The target is a DUF2262 domain-containing protein from Rhodopirellula's relative Rubripirellula lacrimiformis, and the sequence used here may represent a single domain of it. The binding site combines an acidic helical surface, a strand near the C-terminus and several neighboring loops.

Target sequence: MWPFQNRESKKRTPCVSIGDIVATWGQDGWSFSDGTIDFTMYENDIFDTSILHKLPDLRTWISNLQTEIDAIINEHVADWGLERDDREIVAIDVSRLATENQVDVAYGCEQWADYGVNIVITNGRITESYGGD

The binder is an antibody Fv, made of the variable domains of a heavy chain (HC) and a light chain (LC).

Starting design: VH: QVQLQQPGTELVKPGASVKLSCKASGYSFIAYSIHWVKQRPGQGLEWIGHIFPINGSTNYNEKFKRMATLTVDKSSSTAYMQLSSLTSEDSAVYYCARRGDNDLPAFAYWGQGTSVTVSS VL: EIQMTQTTSSLSASLGDRVTISCRASQDISNYLNWYQQKPDGTVKLLIYYANKLLSGVPSRFSGSGSGTDYSLTISNLEQEDIATYFCQQDKSSTLTFGGGTKLEIK

In silico complex, binder last:
Amino acid sequence: MWPFQNRESKKRTPCVSIGDIVATWGQDGWSFSDGTIDFTMYENDIFDTSILHKLPDLRTWISNLQTEIDAIINEHVADWGLERDDREIVAIDVSRLATENQVDVAYGCEQWADYGVNIVITNGRITESYGGD
Amino acid sequence: QVQLQQPGTELVKPGASVKLSCKASGYSFIAYSIHWVKQRPGQGLEWIGHIFPINGSTNYNEKFKRMATLTVDKSSSTAYMQLSSLTSEDSAVYYCARRGDNDLPAFAYWGQGTSVTVSS
Amino acid sequence: EIQMTQTTSSLSASLGDRVTISCRASQDISNYLNWYQQKPDGTVKLLIYYANKLLSGVPSRFSGSGSGTDYSLTISNLEQEDIATYFCQQDKSSTLTFGGGTKLEIK
């Protein structure tokens, strides 16, 4: 029994629709998709709709940075003894997009099981990365 | 094993510059940022900035922009921080740190710190 | 920049005690809050990330809690090896900031 949060509540799974985008509150945050890429937002209980107009910018950033992203991913997978070029974007964390103009792009593939590589892009430039499972 | 190796001490005169090193091993140096942190004696920690070695991208705490310069030598897997125009307030231990793996955005790996003493 | 405040700079407790160290942010940091332990020899170790996630290998007597602007580190069943200074650190902003630290001493 959890005494602090054991309050009676008529909670529903929050769901926000903006055009064709449906954002759903899940464990610790929001999830939504633009039809090809999945996004997450861990900011708060209220879905921040202001970032939706920035989504085309993210696709442009990734396209412009793809060669550098590939080089960084190759560094991480070599360090873990993995070899493959069929990785794809699993999700993009947009939690800091409104406040820092920053996203965290998670890459993975089936052959990596739980291993993944994250590329942090700020103002259209890669500023950090990390790998692991 | 991820290791960040720093020299133990540096003695410098007021007004001079010093270049602190952080030699990384046990991982792909160019794929992870190196962060720098200051701790004055008996006081807390201050984040100075970071550098991403593959592209040289830097981000600085505004308080340190005028005196700190972060660089890397990819071939030796070494990060550097140059501190210029030193005063007694710059006497401190300076740490380098790296974020962890596996979506761990916290500093999982720390150097042992370099104690810089600024005195005449 | 986001200011992190640990109002208790020094704290004394007995072996076996339960202690709680508080940390307050000047604005909502959405659980982007980490806890570090600094031993007397200067060695710094990560304990907790994302407010309440315990790093593998850290003893289960350590726990983190809180949300928004108010966070806490709790050490149950205090042991001699827990003599250290404890720092909170926010990672919400691109300019990272630490609390002033809480030095834990054993009576």

Residues are numbered sequentially along each chain, without an antibody numbering scheme. Binder residues carry the prefix HC or LC, and unprefixed residues belong to the target. All structures and effects on binding are computed estimates that have not been tested by experiment. Each step modifies the incumbent, the best design so far, and is compared with it.

## Step 1: HC Ile30 and LC Asp91

The first variant is HC Ile30→Tyr/LC Asp91→Ser. HC Ile30, in CDR-H1, rests against Glu75, while LC Asp91, in CDR-L3, hydrogen-bonds to Arg96 through its backbone.

The variant is a poorer predicted binder and is set aside. Both new residues preserve the old contacts, and HC Arg99 now meets Tyr130. However, HC Tyr32 loses its hydrogen bond to the Gly131 backbone, and HC Ser33 no longer lies against Glu128. These indirect losses may explain the decline, although neither substitution can be singled out.

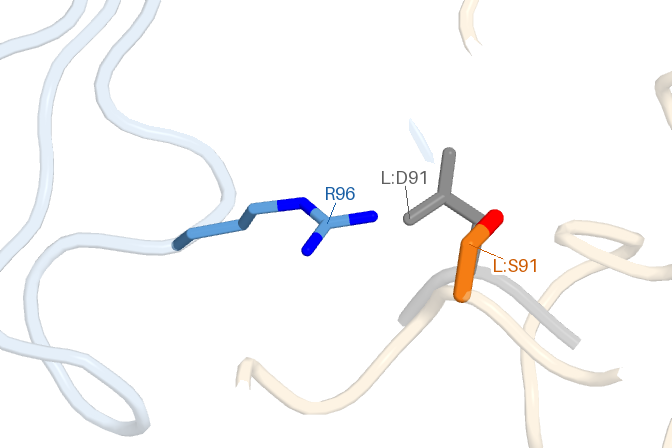
LC Asp91→Ser beside Arg96, with the old side chain in gray, the new one in orange and the target in blue. Dashes in these pictures mark polar contacts in a single prediction; the discussion ignores those that don't recur across predictions.

## Step 2: HC Ala31 and HC Asp101

HC Ala31→Trp/HC Asp101→Leu enlarges one side chain and removes the charge from another. HC Ala31 sits against His76, and its backbone hydrogen-bonds to His76 and Ser129. HC Asp101, in CDR-H3, only grazes Trp80, Gly131 and Gly132.

Predicted binding is greatly reduced, and the complex cannot be modeled reliably. An indole ring may be too large for a position whose backbone lies so close to the target, but the leucine could also contribute.

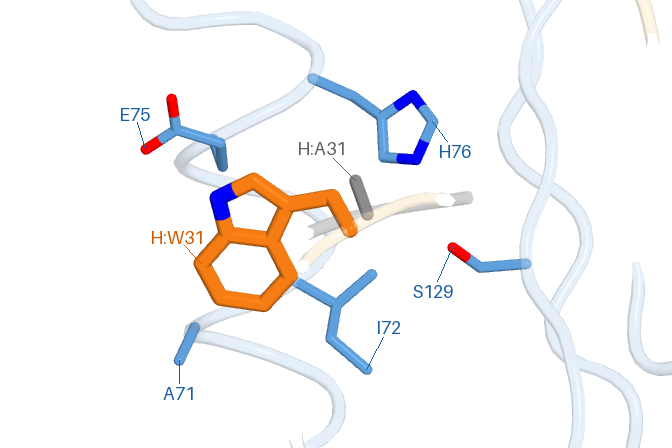
HC Ala31→Trp with Ala71, Ile72, Glu75, His76 and Ser129.

## Step 3: HC Asn55 and HC Asp103

HC Asn55→Gly/HC Asp103→Gly removes two polar side chains. HC Asn55, in CDR-H2, links helix and strand by hydrogen-bonding to Glu68 and the Ile126 backbone. HC Asp103 brushes Tyr130.

The pair is predicted to be strongly deleterious. HC Gly55 makes a backbone hydrogen bond to Arg125 in place of the original link, and HC Gly103 remains marginal. HC Ile54 gains contact with Glu68 and HC Ser57 bonds to the Ile126 backbone, but HC Tyr32 loses Tyr130 and Gly131, and HC Ser33 loses Glu128. The missing amide and the added flexibility of two glycines are both plausible causes.

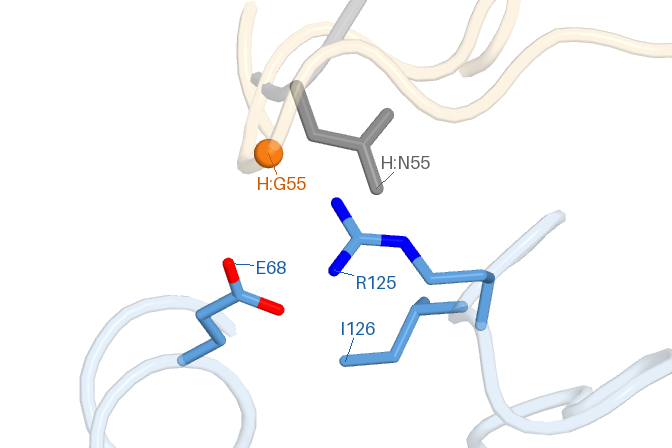
HC Asn55→Gly with Glu68, Arg125 and Ile126.

## Step 4: HC Phe52

HC Phe52→Lys replaces an aromatic ring in CDR-H2 that lies against Ile72 and the strand from Ile126 to Ser129.

This substitution is expected to reduce affinity sharply, and no dependable binding orientation emerges. Although Glu128 is nearby, a flexible, charged side chain probably cannot replace a broad nonpolar face against the two isoleucines.

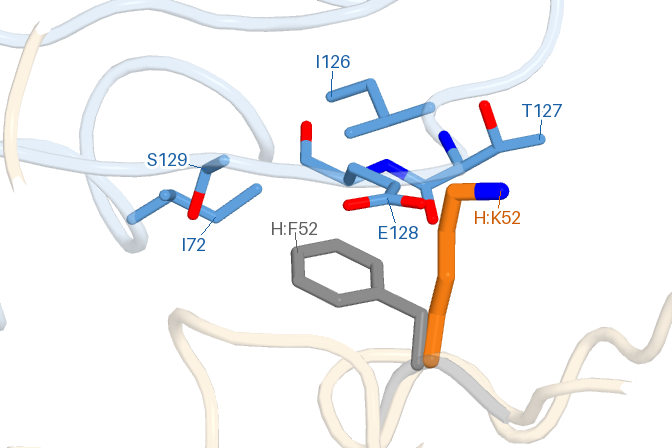
HC Phe52→Lys, overlaid on the incumbent's pose, with Ile72 and the strand from Ile126 to Ser129.

## Step 5: HC Ser57

HC Ser57→Gly trims a CDR-H2 residue that makes only glancing contact with Arg125, Ile126 and Thr127.

Predicted binding is essentially unchanged, so the starting design remains the incumbent. The glycine has no persistent contact with the target, which suggests that the serine hydroxyl contributes little.

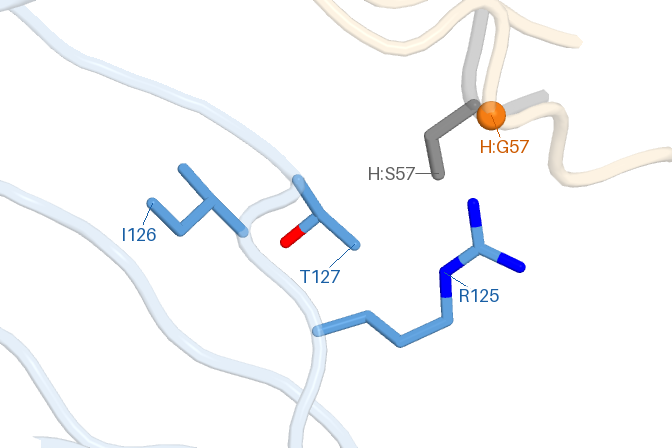
HC Ser57→Gly with Arg125, Ile126 and Thr127.

## Step 6: HC Phe52 and LC Tyr32

HC Phe52→Gly/LC Tyr32→His alters an aromatic residue in each chain. HC Phe52 spans Ile72 and the strand, and LC Tyr32, in CDR-L1, lies against Arg96.

The result is a much poorer predicted binder. Neither new residue holds a contact, and the antibody shifts on the target. LC Ser93 gains a hydrogen bond to Glu100, but HC Tyr32 and HC Asn55 lose theirs to the strand backbone, and HC Asn102 no longer rests on Gly132. Together with step 4, this suggests that the HC Phe52 ring anchors the interface, though the histidine's share is unknown.

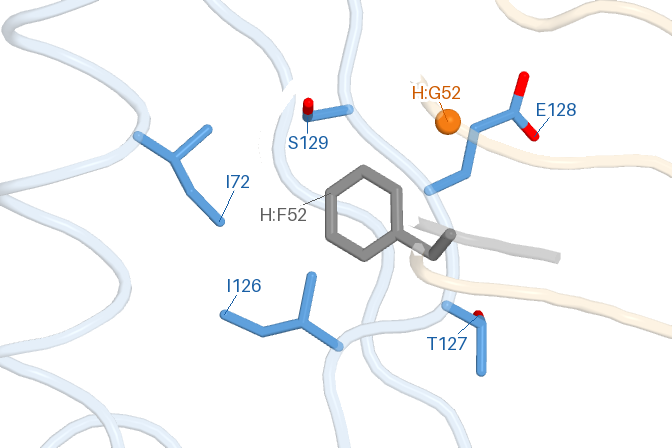
HC Phe52→Gly with Ile72 and the strand from Ile126 to Ser129.

## Step 7: HC Ile54

HC Ile54→Phe exchanges a branched side chain in CDR-H2, which contacts Ile72, for an aromatic one.

The substitution is predicted to be beneficial, and the variant becomes the incumbent. HC Phe54 keeps the Ile72 contact and extends to Glu68 and Ala71. The ring probably buries more of the helical surface, including the alanine methyl group and the aliphatic part of the glutamate.

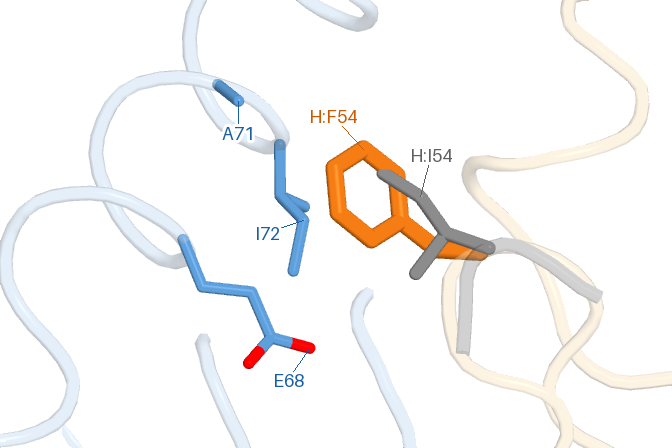
HC Ile54→Phe with Glu68, Ala71 and Ile72.

## Step 8: HC Tyr32 and HC Ser33

HC Tyr32→Trp/HC Ser33→His enlarges adjacent CDR-H1 residues. In the starting model, HC Tyr32 contacts His76 and Tyr130 and hydrogen-bonds to the Gly131 backbone. HC Ser33 bonds to the Thr127 backbone and lies against Glu128.

Predicted binding falls steeply, and the antibody can no longer be placed with confidence. Both hydroxyl groups are gone, and the larger rings may crowd the strand, but their separate effects are unresolved.

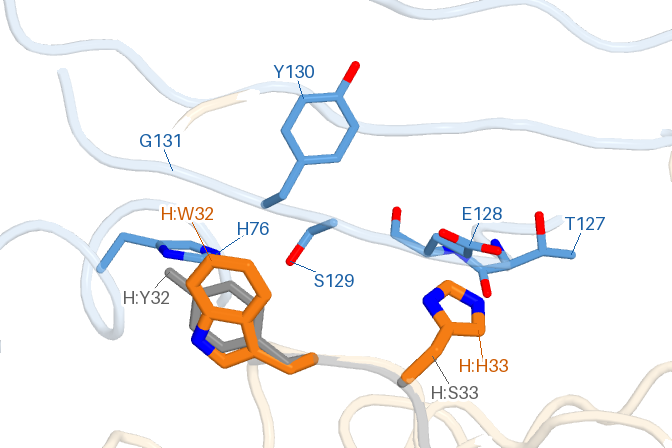
HC Tyr32→Trp/HC Ser33→His, overlaid on the incumbent's pose, with His76 and the strand from Thr127 to Gly131.

## Step 9: HC Phe54

HC Phe54→His places a smaller, more polar ring at the position that covers Glu68, Ala71 and Ile72.

The change is expected to reduce affinity, so phenylalanine stays. HC His54 contacts Glu68 and Ile72 but misses Ala71. Isoleucine also fails to reach Ala71, so the comparison suggests that broad nonpolar coverage matters more than aromaticity alone.

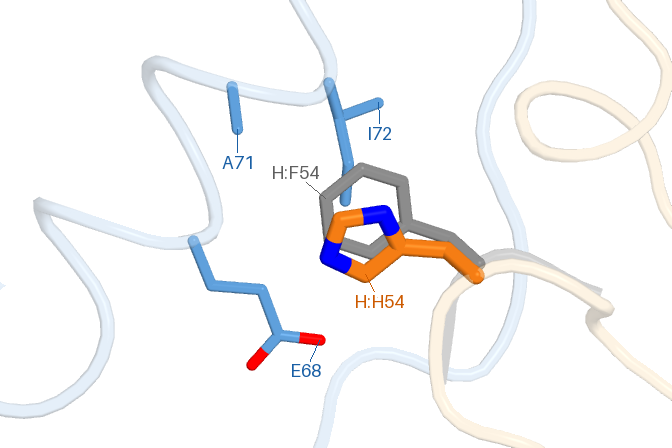
HC Phe54→His with Glu68, Ala71 and Ile72.

## Step 10: HC Ser28

HC Ser28→Met puts a long, nonpolar side chain in place of a CDR-H1 serine that hydrogen-bonds to Glu75.

It is predicted to be highly deleterious, leaving the binding geometry uncertain. Methionine cannot donate a side-chain hydrogen bond to the carboxylate, although that loss alone does not readily explain so large an effect.

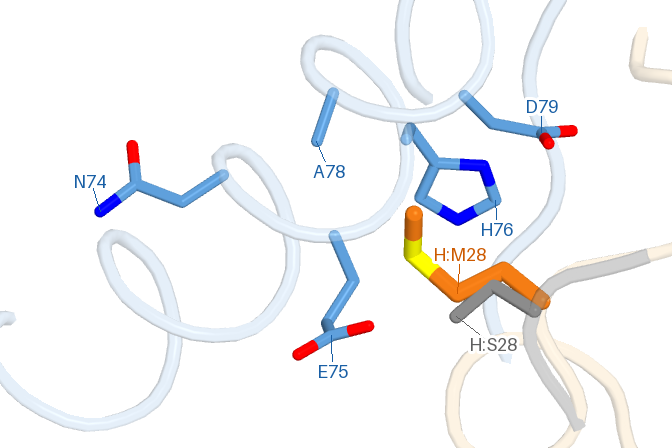
HC Ser28→Met, overlaid on the incumbent's pose, with Asn74, Glu75, His76, Ala78 and Asp79.

## Step 11: HC Ser57 and LC Ser94

HC Ser57→Asp/LC Ser94→Asn changes two serines. In the incumbent, HC Ser57 rests against Thr127, and LC Ser94, in CDR-L3, hydrogen-bonds to Glu100.

This variant is a better predicted binder and takes over as the incumbent, retaining HC Phe54. HC Asp57 forms a salt bridge with Arg125. LC Asn94 lies against Glu100 and hydrogen-bonds to both Glu100 and Gln102, as its longer amide side chain can both donate and accept. Either substitution, or both, could account for the gain.

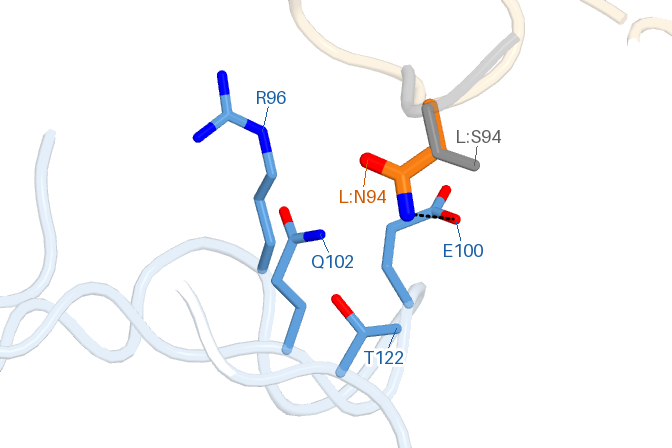
LC Ser94→Asn with Arg96, Glu100, Gln102 and Thr122.

## Step 12: HC Pro105 and LC Lys92

The next variant is HC Pro105→Tyr/LC Lys92→Arg. HC Pro105, in CDR-H3, has no lasting contact with the target, while the LC Lys92 backbone hydrogen-bonds to Arg96.

The pair is predicted to be about neutral and is not retained. HC Tyr105 just reaches Arg96. LC Arg92 forms a salt bridge with Glu43 and bonds to the Ser95 backbone, but brings its positive charge close to Arg96. LC Asn94 adds a backbone hydrogen bond to Glu100, whereas HC Asn102 loses its contacts with Tyr130 and Gly131. The gains and losses appear to cancel.

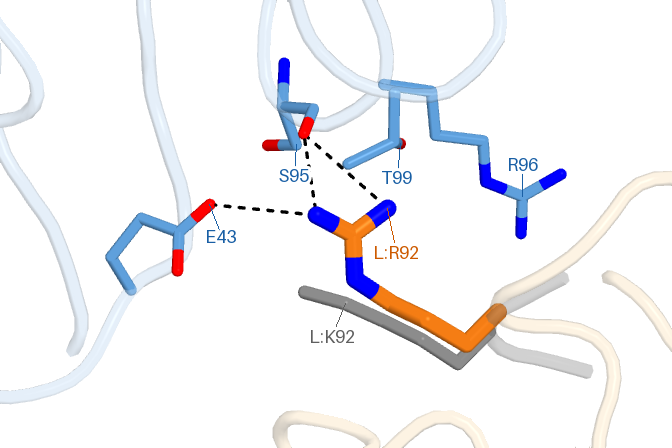
LC Lys92→Arg with Glu43, Ser95, Arg96 and Thr99.

## Step 13: HC Ser28 and LC Ser93

HC Ser28→Asn/LC Ser93→Lys lengthens two side chains. HC Ser28 hydrogen-bonds to Glu75, and LC Ser93 skims Glu100.

Predicted binding is effectively unchanged, and the incumbent stands. HC Asn28 bonds to both the side chain and the backbone of Glu75, while LC Lys93 only brushes Thr99 and Glu100. Read alongside the methionine result, this suggests that HC position 28 needs a compact hydrogen-bonding group.

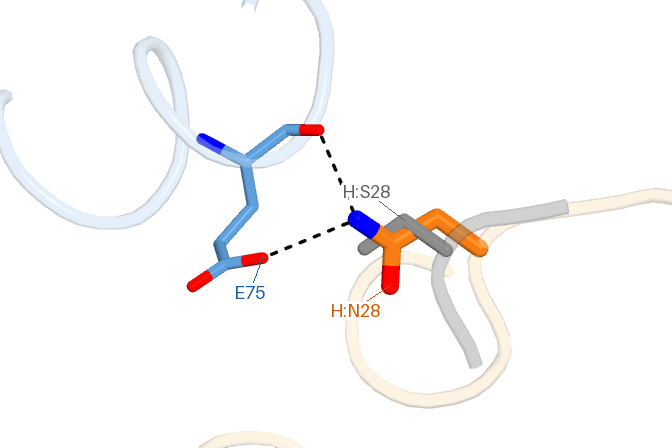
HC Ser28→Asn with Glu75.

## Step 14: LC Lys92

LC Lys92→Arg now appears alone, at the CDR-L3 position whose backbone bonds to Arg96.

The substitution is predicted to be roughly neutral and is not carried forward. The backbone bond persists, and the new positive group again lies near Arg96, this time without the Glu43 salt bridge. A contact made through the main chain would explain why lysine and arginine are interchangeable here.

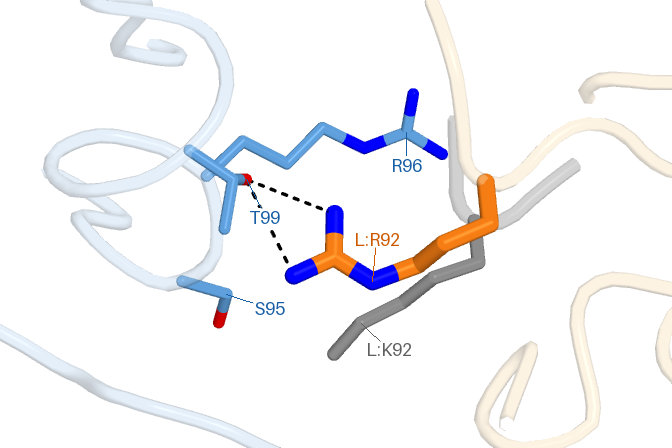
LC Lys92→Arg with Ser95, Arg96 and Thr99.

## Step 15: HC Asn55

HC Asn55→Asp converts an amide to a carboxylate of nearly the same shape. The asparagine hydrogen-bonds to Glu68 and the Ile126 backbone.

The change is expected to reduce affinity greatly. Both bonds disappear, and HC Asp55 places a negative charge near Glu68, while HC His35 gains a hydrogen bond to Glu128. Repulsion probably compounds the loss of a hydrogen-bond donor, a loss shared by the glycine variant in step 3.

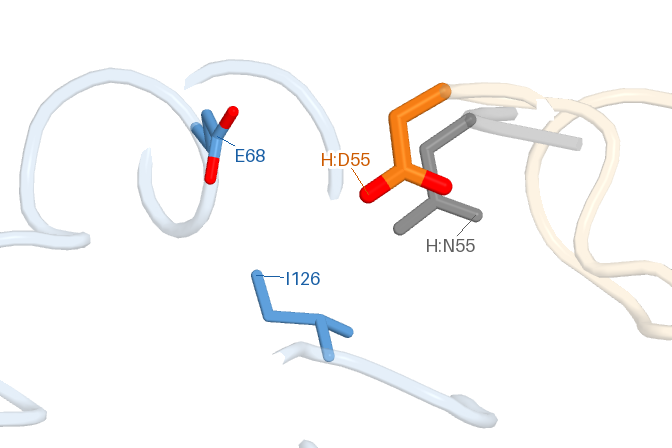
HC Asn55→Asp with Glu68 and Ile126.

## The resulting design

The best design overall comes from step 11 and carries HC Ile54→Phe/HC Ser57→Asp/LC Ser94→Asn. It is a much better predicted binder than the starting antibody, and its interface is modeled with confidence.

Final design: VH: QVQLQQPGTELVKPGASVKLSCKASGYSFIAYSIHWVKQRPGQGLEWIGHIFPFNGDTNYNEKFKRMATLTVDKSSSTAYMQLSSLTSEDSAVYYCARRGDNDLPAFAYWGQGTSVTVSS VL: EIQMTQTTSSLSASLGDRVTISCRASQDISNYLNWYQQKPDGTVKLLIYYANKLLSGVPSRFSGSGSGTDYSLTISNLEQEDIATYFCQQDKSNTLTFGGGTKLEIK

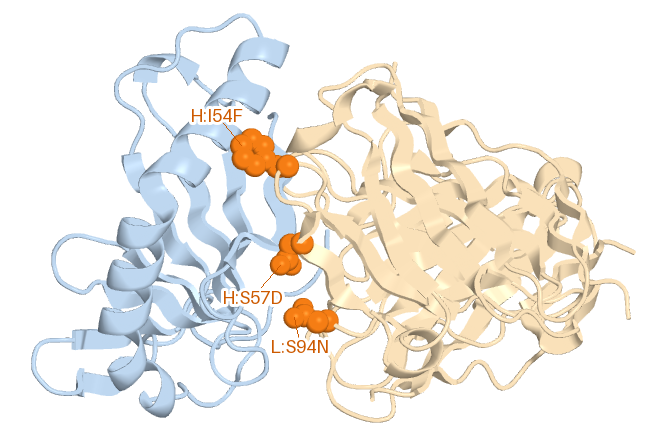
The final complex, with the target in pale blue, the binder in pale orange and the side chains that differ from the start as orange spheres.

## What the target asks of a binder

The predictions favor a nonpolar core in CDR-H2, with HC Phe52 spanning Ile72 and the strand, and HC Phe54 covering Glu68, Ala71 and Ile72. Around it they favor neutral hydrogen-bond donors facing the helical glutamates: HC Asn55 for Glu68, and serine or asparagine at HC position 28 for Glu75. HC Asp57 opposite Arg125 and LC Asn94 beside Glu100 and Gln102 are favored as a pair.

The modeled interface also rests on HC Ala31, HC Tyr32 and HC Ser33 fitting closely against helix and strand, HC Arg99 pairing with Glu128, and HC Asn102 lying along Tyr130 to Gly132. LC Tyr32 and the CDR-L3 backbone hold Arg96.

The predictions argue against removing the ring at HC position 52, using a smaller polar ring at 54, or placing methionine at 28 or an acid at 55. Added bulk at HC positions 31 to 33 also looks unfavorable, though that evidence comes only from paired substitutions.